# Side-chain edits at a minibinder interface with an HTH cro/C1-type protein

The site on the HTH cro/C1-type domain-containing protein from Candidatus Hadarchaeia posed a mixed chemical problem. Its helices presented aliphatic side chains, cysteines and tyrosines alongside lysines and arginines, so a binder had to cover nonpolar surface while accommodating nearby charges.

Target sequence: MKPLCEIVSGQVLPTIRAMVVKDLIKRYELSQVEVAKKLGITQPAVSQYISALRGKGGLEKKLMKVVGKEIRDLSDDVASGRLSQAEVIKRYCAICSLMKKKGIFRVFQSA

Starting minibinder, 91 residues: DLREILREIAKTIEKGIKKGESVEEIKSKVKSLASRAAEEVGGENLSSAIFPFLMFFIEMLIEDTKEMGLSYNEIFNILKNIVQFLKELAQ

Predicted complex (target, then binder):
């Protein structure tokens, strides 16, 4: 059984970041270069986040059920240019805090 | 340096759990070290966003240590991975 903080930092949060990237590409039809500019990261990093979703369909599906609205709202705000990098980081923190409050992380702890 | 700050946080967590201190007591003891780590990770512009996120992970790490009996080396290695993730957010 893995520590929850390790599951969150090593699997859950990278998957949420990748889901935001995917959402920007899919719903806003942005190129990877445009997503990189909007997020303040490199295009290779965007490509790596997209690749990281492979084999994580189960985790992605679960996250859509529990924080899908928060992820879509974050994507919308990033696409509009309304958020600074600090505000994006705070939004990831808020999503994690919500999931902890709901007791959701223990569902992911089965290993 | 950042690595030494993380070593001190890990020692404080391990010792606090061994002494039977509460999660809140241990959080309070590591708060200034975590603030210094957040400054190293996020710099002047991002440390205020990084610090609460680092404290969120530290709280979970304290809880995990209490439940699972994690060793100093396990605590330190997990903390390094958390900080690496936060650095990637701050890039």
């Amino acid at each position: 059984m893995k520590p929850l903080c390790e599951i969150v930092s090593g699997q859950v949060l990278p998957t949420i970041r990748a889901m935001v990237v995917k959402d920007l590409i899919k719903r806003y039809e942005l190129s990877q270069v445009e997503v990189a500019k909007k997020l303040g990261i490199t295009q290779p990093a965007v490509s790596q986040y997209i690749s990281a979703l492979r084999g994580k369909g189960g985790l992605e599906k679960k996250l859509m059920k529990v924080v899908g609205k928060e992820i879509r709202d974050l994507s919308d705000d990033v696409a509009s240019g309304r958020l600074s990098q600090a505000e994006v980081i705070k939004r990831y923190c808020a999503i994690c805090s919500l999931m902890k409050k709901k007791g959701i992380f223990r569902v992911f702890q089965s290993a | 340096d950042l690595r030494e700050i993380l070593r001190e946080i890990a020692k404080t967590i391990e010792k606090g759990i061994k002494k039977g201190e509460s999660v809140e007591e241990i959080k309070s003891k590591v708060k200034s070290l975590a603030s210094r780590a957040a400054e190293e990770v996020g710099g002047e512009n991002l440390s205020s966003a990084i610090f609460p996120f680092l404290m969120f992970f530290i709280e979970m790490l304290i809880e995990d240590t209490k439940e699972m009996g994690l060793s100093y080396n396990e605590i330190f290695n997990i903390l390094k991975n958390i900080v690496q993730f936060l650095k990637e957010l701050a890039q």

All structures and binding changes were computed from a model of each variant's interface, and none was measured. Each design was made by editing the best binder so far, called the working design, and was compared with it.

## Contacts around the target's N-terminus and Ile89

I78M+E88Y appeared to have no effect on predicted binding and was not kept. On binder helix 4, Met78 retained the isoleucine's contact with target Pro3 and also reached Cys5. Binder Tyr88 only grazed target Arg17, as the glutamate had, and brushed Tyr49.

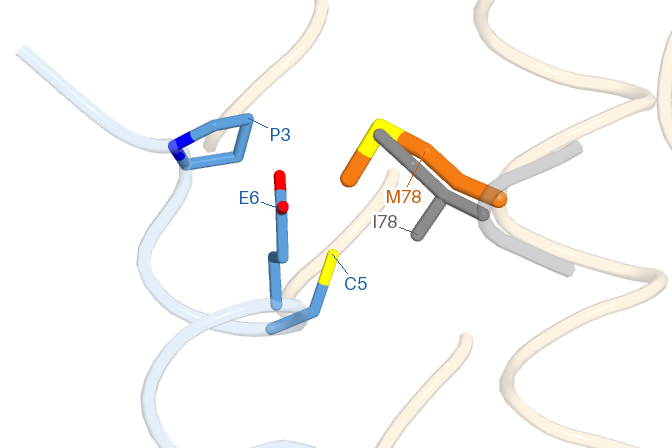
I78M is shown with the old side chain in gray, the new one in orange, and target Pro3, Cys5 and Glu6 in blue. Dashes in these pictures mark polar contacts in a single prediction; only those that persist from model to model count as bonds in the text.

With L61F+D64M, predicted affinity worsened sharply, and the pair was dropped. On binder helix 3, Asp64 had hydrogen-bonded to the backbone of target Leu4 and Cys5, at the start of a helix. Met64 lay against these residues without those bonds, while Phe61 met target Cys5 as the leucine had. The lost hydrogen bonds were a plausible cause, although the edits were not separated.

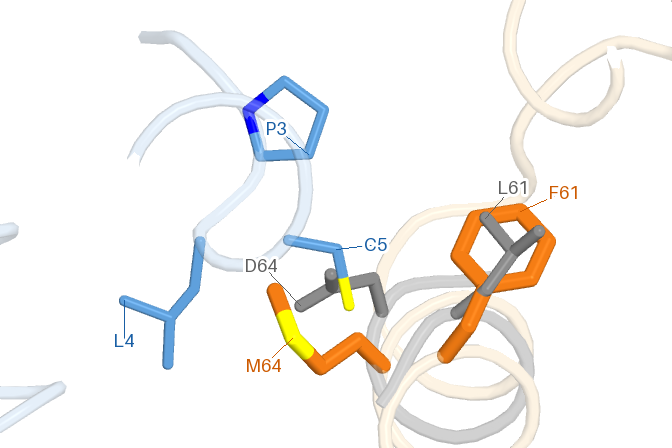
L61F+D64M is shown beside target Pro3, Leu4 and Cys5.

M60L was modelled as a probably neutral change and was not adopted. Met60, on binder helix 3, had touched target Leu4, Cys5, Val8, Lys100 and Phe105. The shorter leucine gave up Leu4 and Phe105, but binder Phe56 picked up the latter, perhaps compensating.

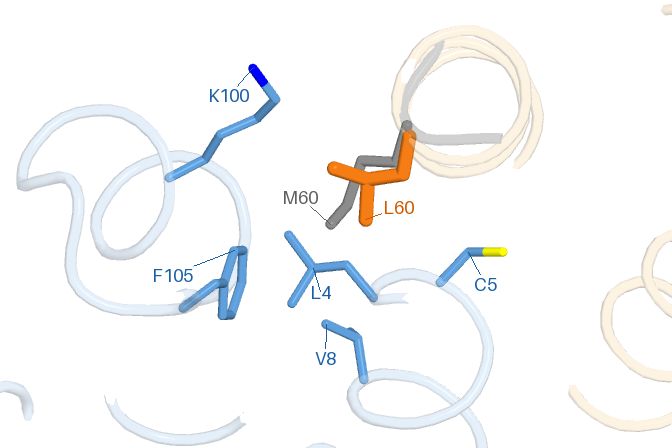
M60L is shown among target Leu4, Cys5, Val8, Lys100 and Phe105.

I50R+M68I appeared to impair predicted binding severely and was discarded. On binder helix 3, Ile50 had rested on target Ile89, whereas Arg50 found no stable partner. Binder Leu46 also lost that isoleucine, and binder Leu89 lost its backbone hydrogen bond to target Gln85. Since Ile68 preserved the methionine's contact with target Pro3, placing a charge at nonpolar position 50 was the likelier cause.

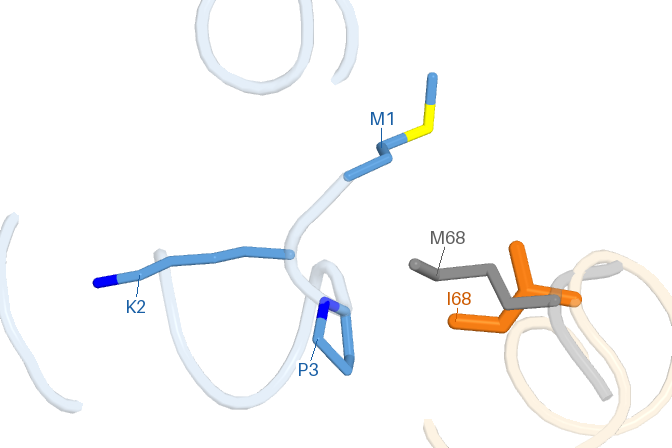
M68I is shown near target Met1, Lys2 and Pro3.

## The surface along target Gln85 to Lys100

For F53M+E63Y, computed affinity worsened, leaving the working design unchanged. Phe53, on binder helix 3, had contacted target Leu13, Tyr92, Cys93 and Cys96, of which Met53 here reached only Tyr92 and Cys93. Further along the helix, Tyr63 offered no lasting contact in place of the salt bridge from Glu63 to target Lys100. Either loss could have mattered.

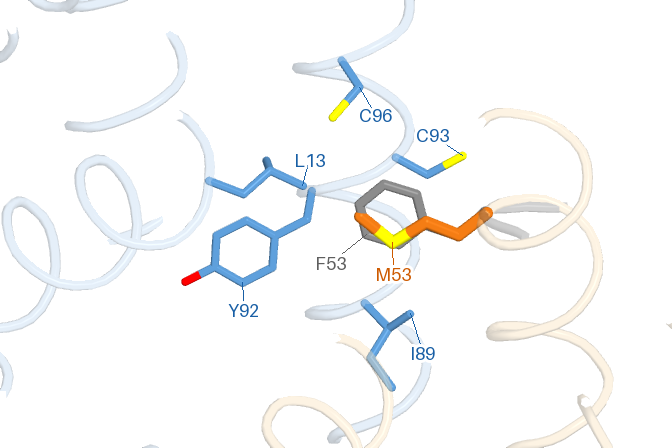
F53M is shown with target Leu13, Ile89, Tyr92, Cys93 and Cys96.

F53Y was probably neutral for predicted binding and was not retained. Binder Tyr53 met the same target residues as the phenylalanine, suggesting that the added hydroxyl was accommodated without benefit.

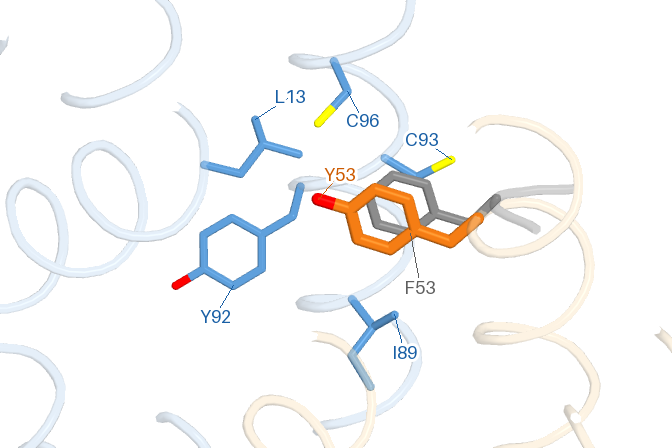
F53Y is shown among target Leu13, Ile89, Tyr92, Cys93 and Cys96.

L46V appeared to leave modelled binding unchanged, and the leucine stayed. From a binder loop, both side chains covered target Gln85, Ala86 and Ile89, so a smaller aliphatic group seemed sufficient.

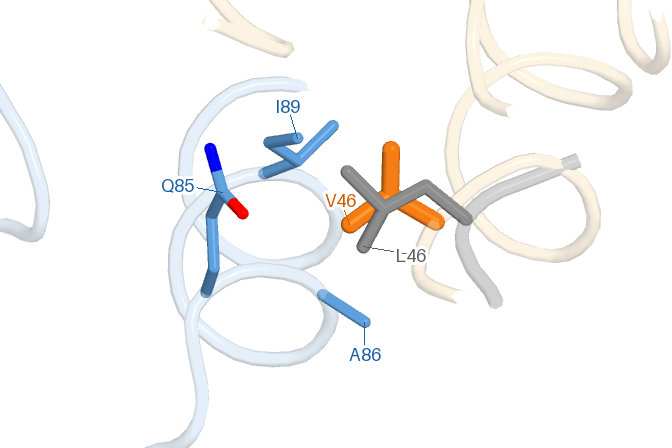
L46V is shown beside target Gln85, Ala86 and Ile89.

With F53M alone, predicted affinity improved, and this became the working design. Binder Met53 kept target Leu13, Tyr92 and Cys93 and exchanged Cys96 for Ile89. Its flexible thioether chain may have fitted this nonpolar surface better than a rigid ring. The result also pointed to E63Y, alone or through its pairing with Met53, as the source of the earlier decline.

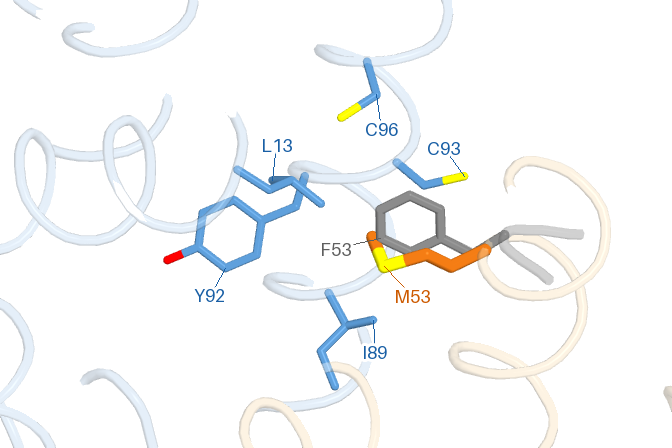
F53M is shown amid target Leu13, Ile89, Tyr92, Cys93 and Cys96.

L46S+L70M gave what was probably a far worse binder in the model and was set aside. Binder Ser46 only skimmed target Gln85, Ala86 and Ile89, which the leucine had covered. Binder loop position 70 remained marginally in touch with target Pro3. The small, polar serine was therefore the likelier cause, though it was not tested alone.

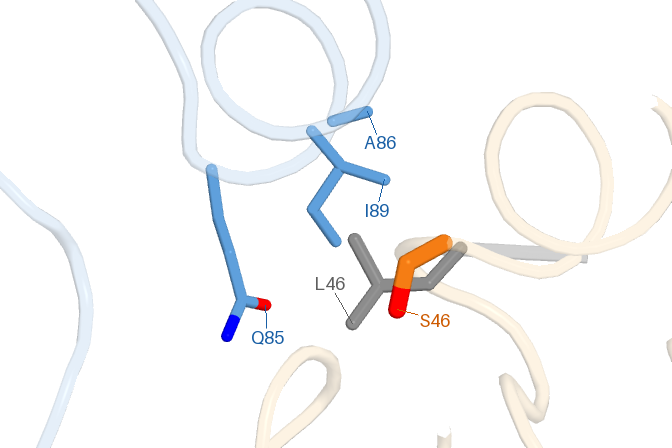
L46S is shown next to target Gln85, Ala86 and Ile89.

S48D appeared to make no difference to computed binding and was not kept. On binder helix 3, serine and aspartate alike scarcely reached target Lys90, and the opposite charges formed no salt bridge.

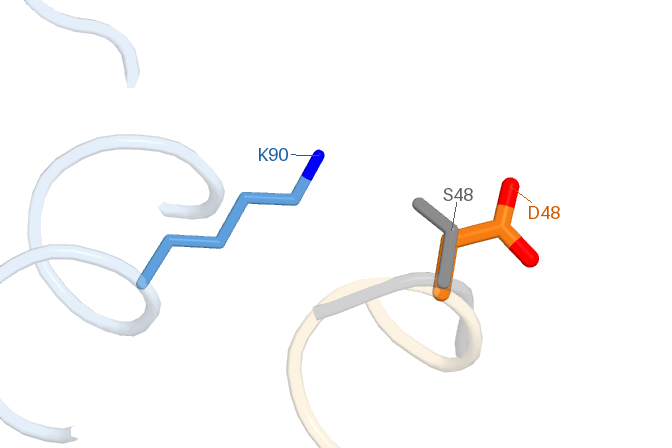
S48D is shown near target Lys90.

## The contact face of binder helix 3

After D64N, predicted affinity worsened, so the aspartate remained. Binder Asn64 still hydrogen-bonded to the backbone of target Leu4 and Cys5 but no longer packed against Leu4, and binder Met53, Met60 and Met68 also lost contacts. Because the two side chains are similar in size, charge was a likely factor: a carboxylate complements the exposed amides and partial positive charge at a helix's N-terminal end. This reading also fitted the design containing D64M.

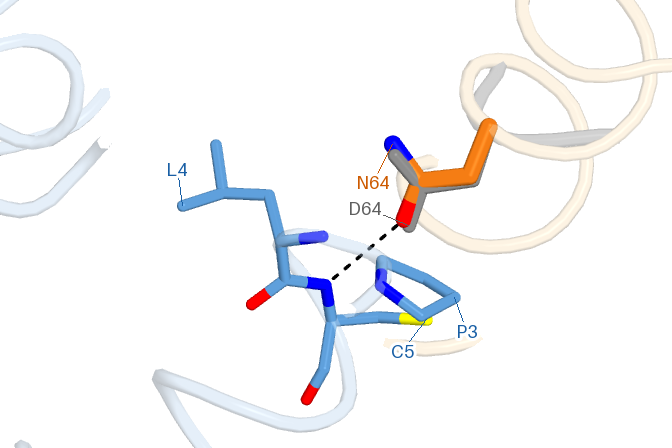
D64N is shown with target Pro3, Leu4 and Cys5.

M53L+F56K was predicted to be, in all likelihood, a much weaker binder and was dropped. Binder Leu53 kept only target Cys93, losing Leu13, Ile89 and Tyr92. Binder Phe56 had lain against target Cys96 and Lys100, whereas Lys56 touched Cys93 and hydrogen-bonded to Ser97. Reduced nonpolar coverage and a positive charge near target Lys100 could both have contributed.

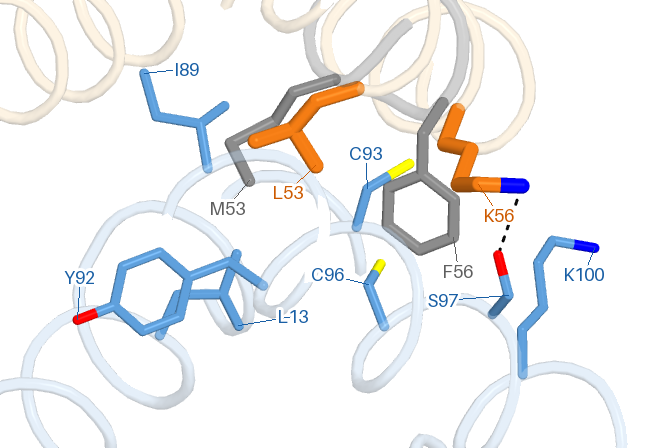
M53L+F56K is shown with target Leu13, Ile89, Tyr92, Cys93, Cys96, Ser97 and Lys100.

F57V appeared to impair predicted binding greatly and was rejected. The ring of binder Phe57 had spanned target Val8, Ser9 and Leu13, while valine made only a glancing contact with Cys5. Binder Glu59 also lost its salt bridge to target Lys100. Hydrophobicity without reach seemed insufficient here.

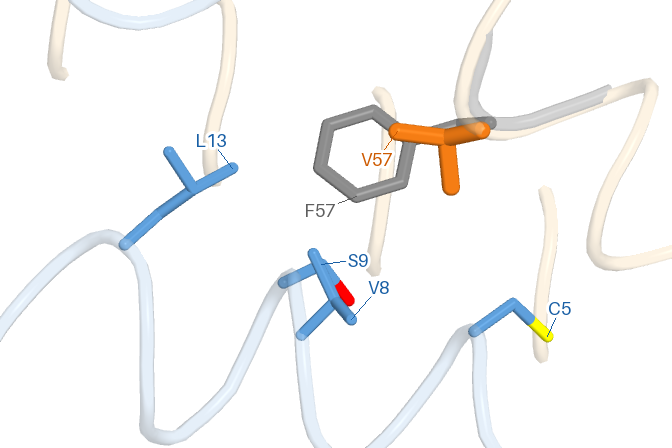
F57V is shown beside target Cys5, Val8, Ser9 and Leu13.

## The interface flanks and the binder scaffold

With P52E+F85M, modelled affinity improved, and both edits entered the working design. On binder helix 3, Glu52 settled against target Cys93, which the proline had hardly reached. On helix 4, Met85 kept the phenylalanine's contact with target Leu13 and traded Pro14 for Ser9. Elsewhere, binder Leu70 gained target Pro3 and binder Gln91 gained target Ala45, although binder Ile78 and Ile82 lost contacts. Removing a helical proline or introducing a flexible methionine may have helped, but neither edit was isolated.

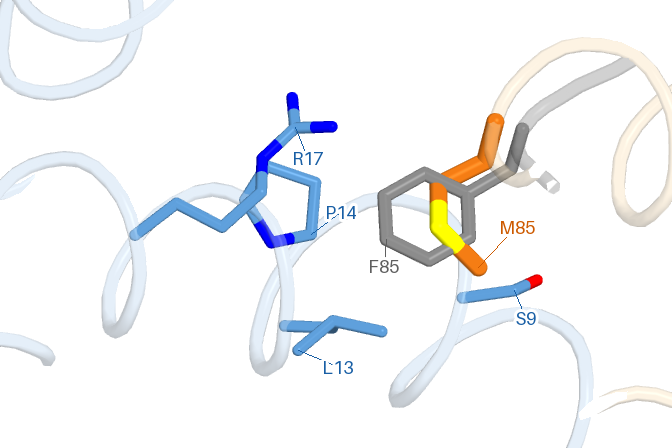
F85M is shown among target Ser9, Leu13, Pro14 and Arg17.

K18N was probably a neutral change in the prediction and was not carried forward. Neither side chain at this position on binder helix 1 made a persistent contact with the target.

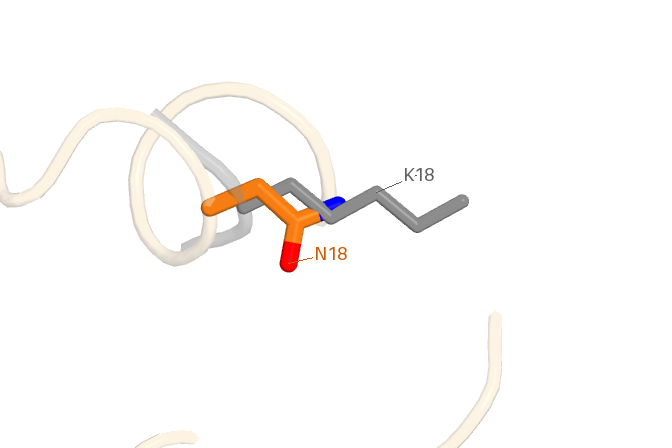
K18N is shown with no target residue close enough to be drawn.

E52L appeared to have no effect on predicted binding, and the glutamate stayed. Binder Leu52 retained target Cys93 and added Lys90. The similar outcomes for acidic and aliphatic side chains suggested that the negative charge at position 52 was dispensable.

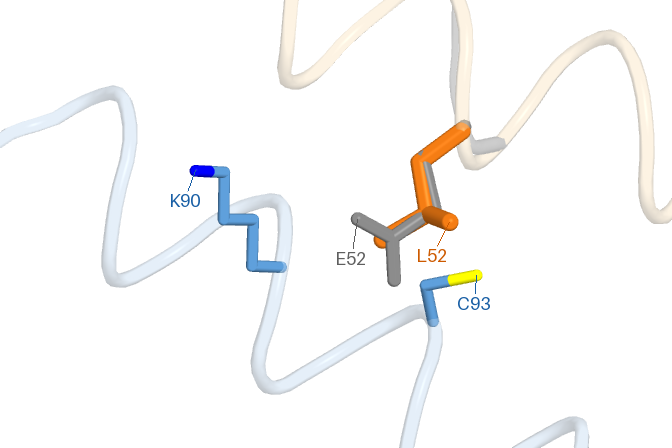
E52L is shown beside target Lys90 and Cys93.

## The whole interface

The best design overall carried P52E+F53M+F85M. It was predicted to bind far better than the start, with a confidently modelled interface.

Final sequence: DLREILREIAKTIEKGIKKGESVEEIKSKVKSLASRAAEEVGGENLSSAIFEMLMFFIEMLIEDTKEMGLSYNEIFNILKNIVQMLKELAQ

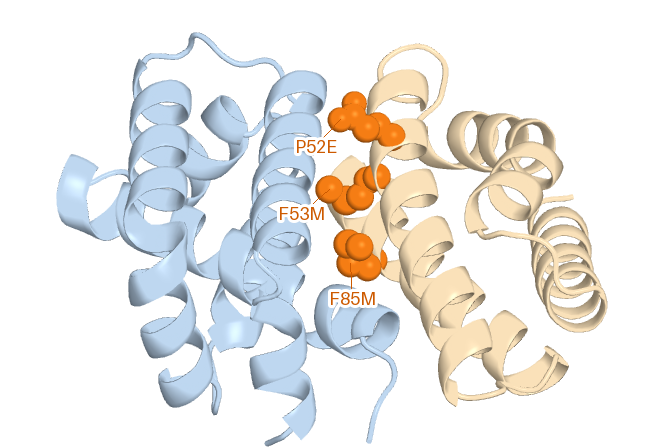
The final complex is shown with the target in pale blue, the binder in pale orange, and side chains that differ from the start as orange spheres.

The predictions favored a nonpolar face on binder helix 3, with flexible Met53 against target Leu13, Ile89, Tyr92 and Cys93, and a large ring at position 57 across target Val8, Ser9 and Leu13. Binder Phe56, methionine or leucine at 60, Ile50, and leucine or valine at 46 extended this face. Methionine at 85 was favored in combination with glutamate or leucine at 52.

Among polar contacts, the predictions favored binder Asp64 at the backbone of target Leu4 and Cys5 and, less directly, binder Glu63 opposite target Lys100. They disfavored neutralizing position 64 or shrinking position 57 to valine. On the weaker evidence of paired edits, they also disfavored serine at 46, arginine at 50, tyrosine at 63, and leucine at 53 together with lysine at 56.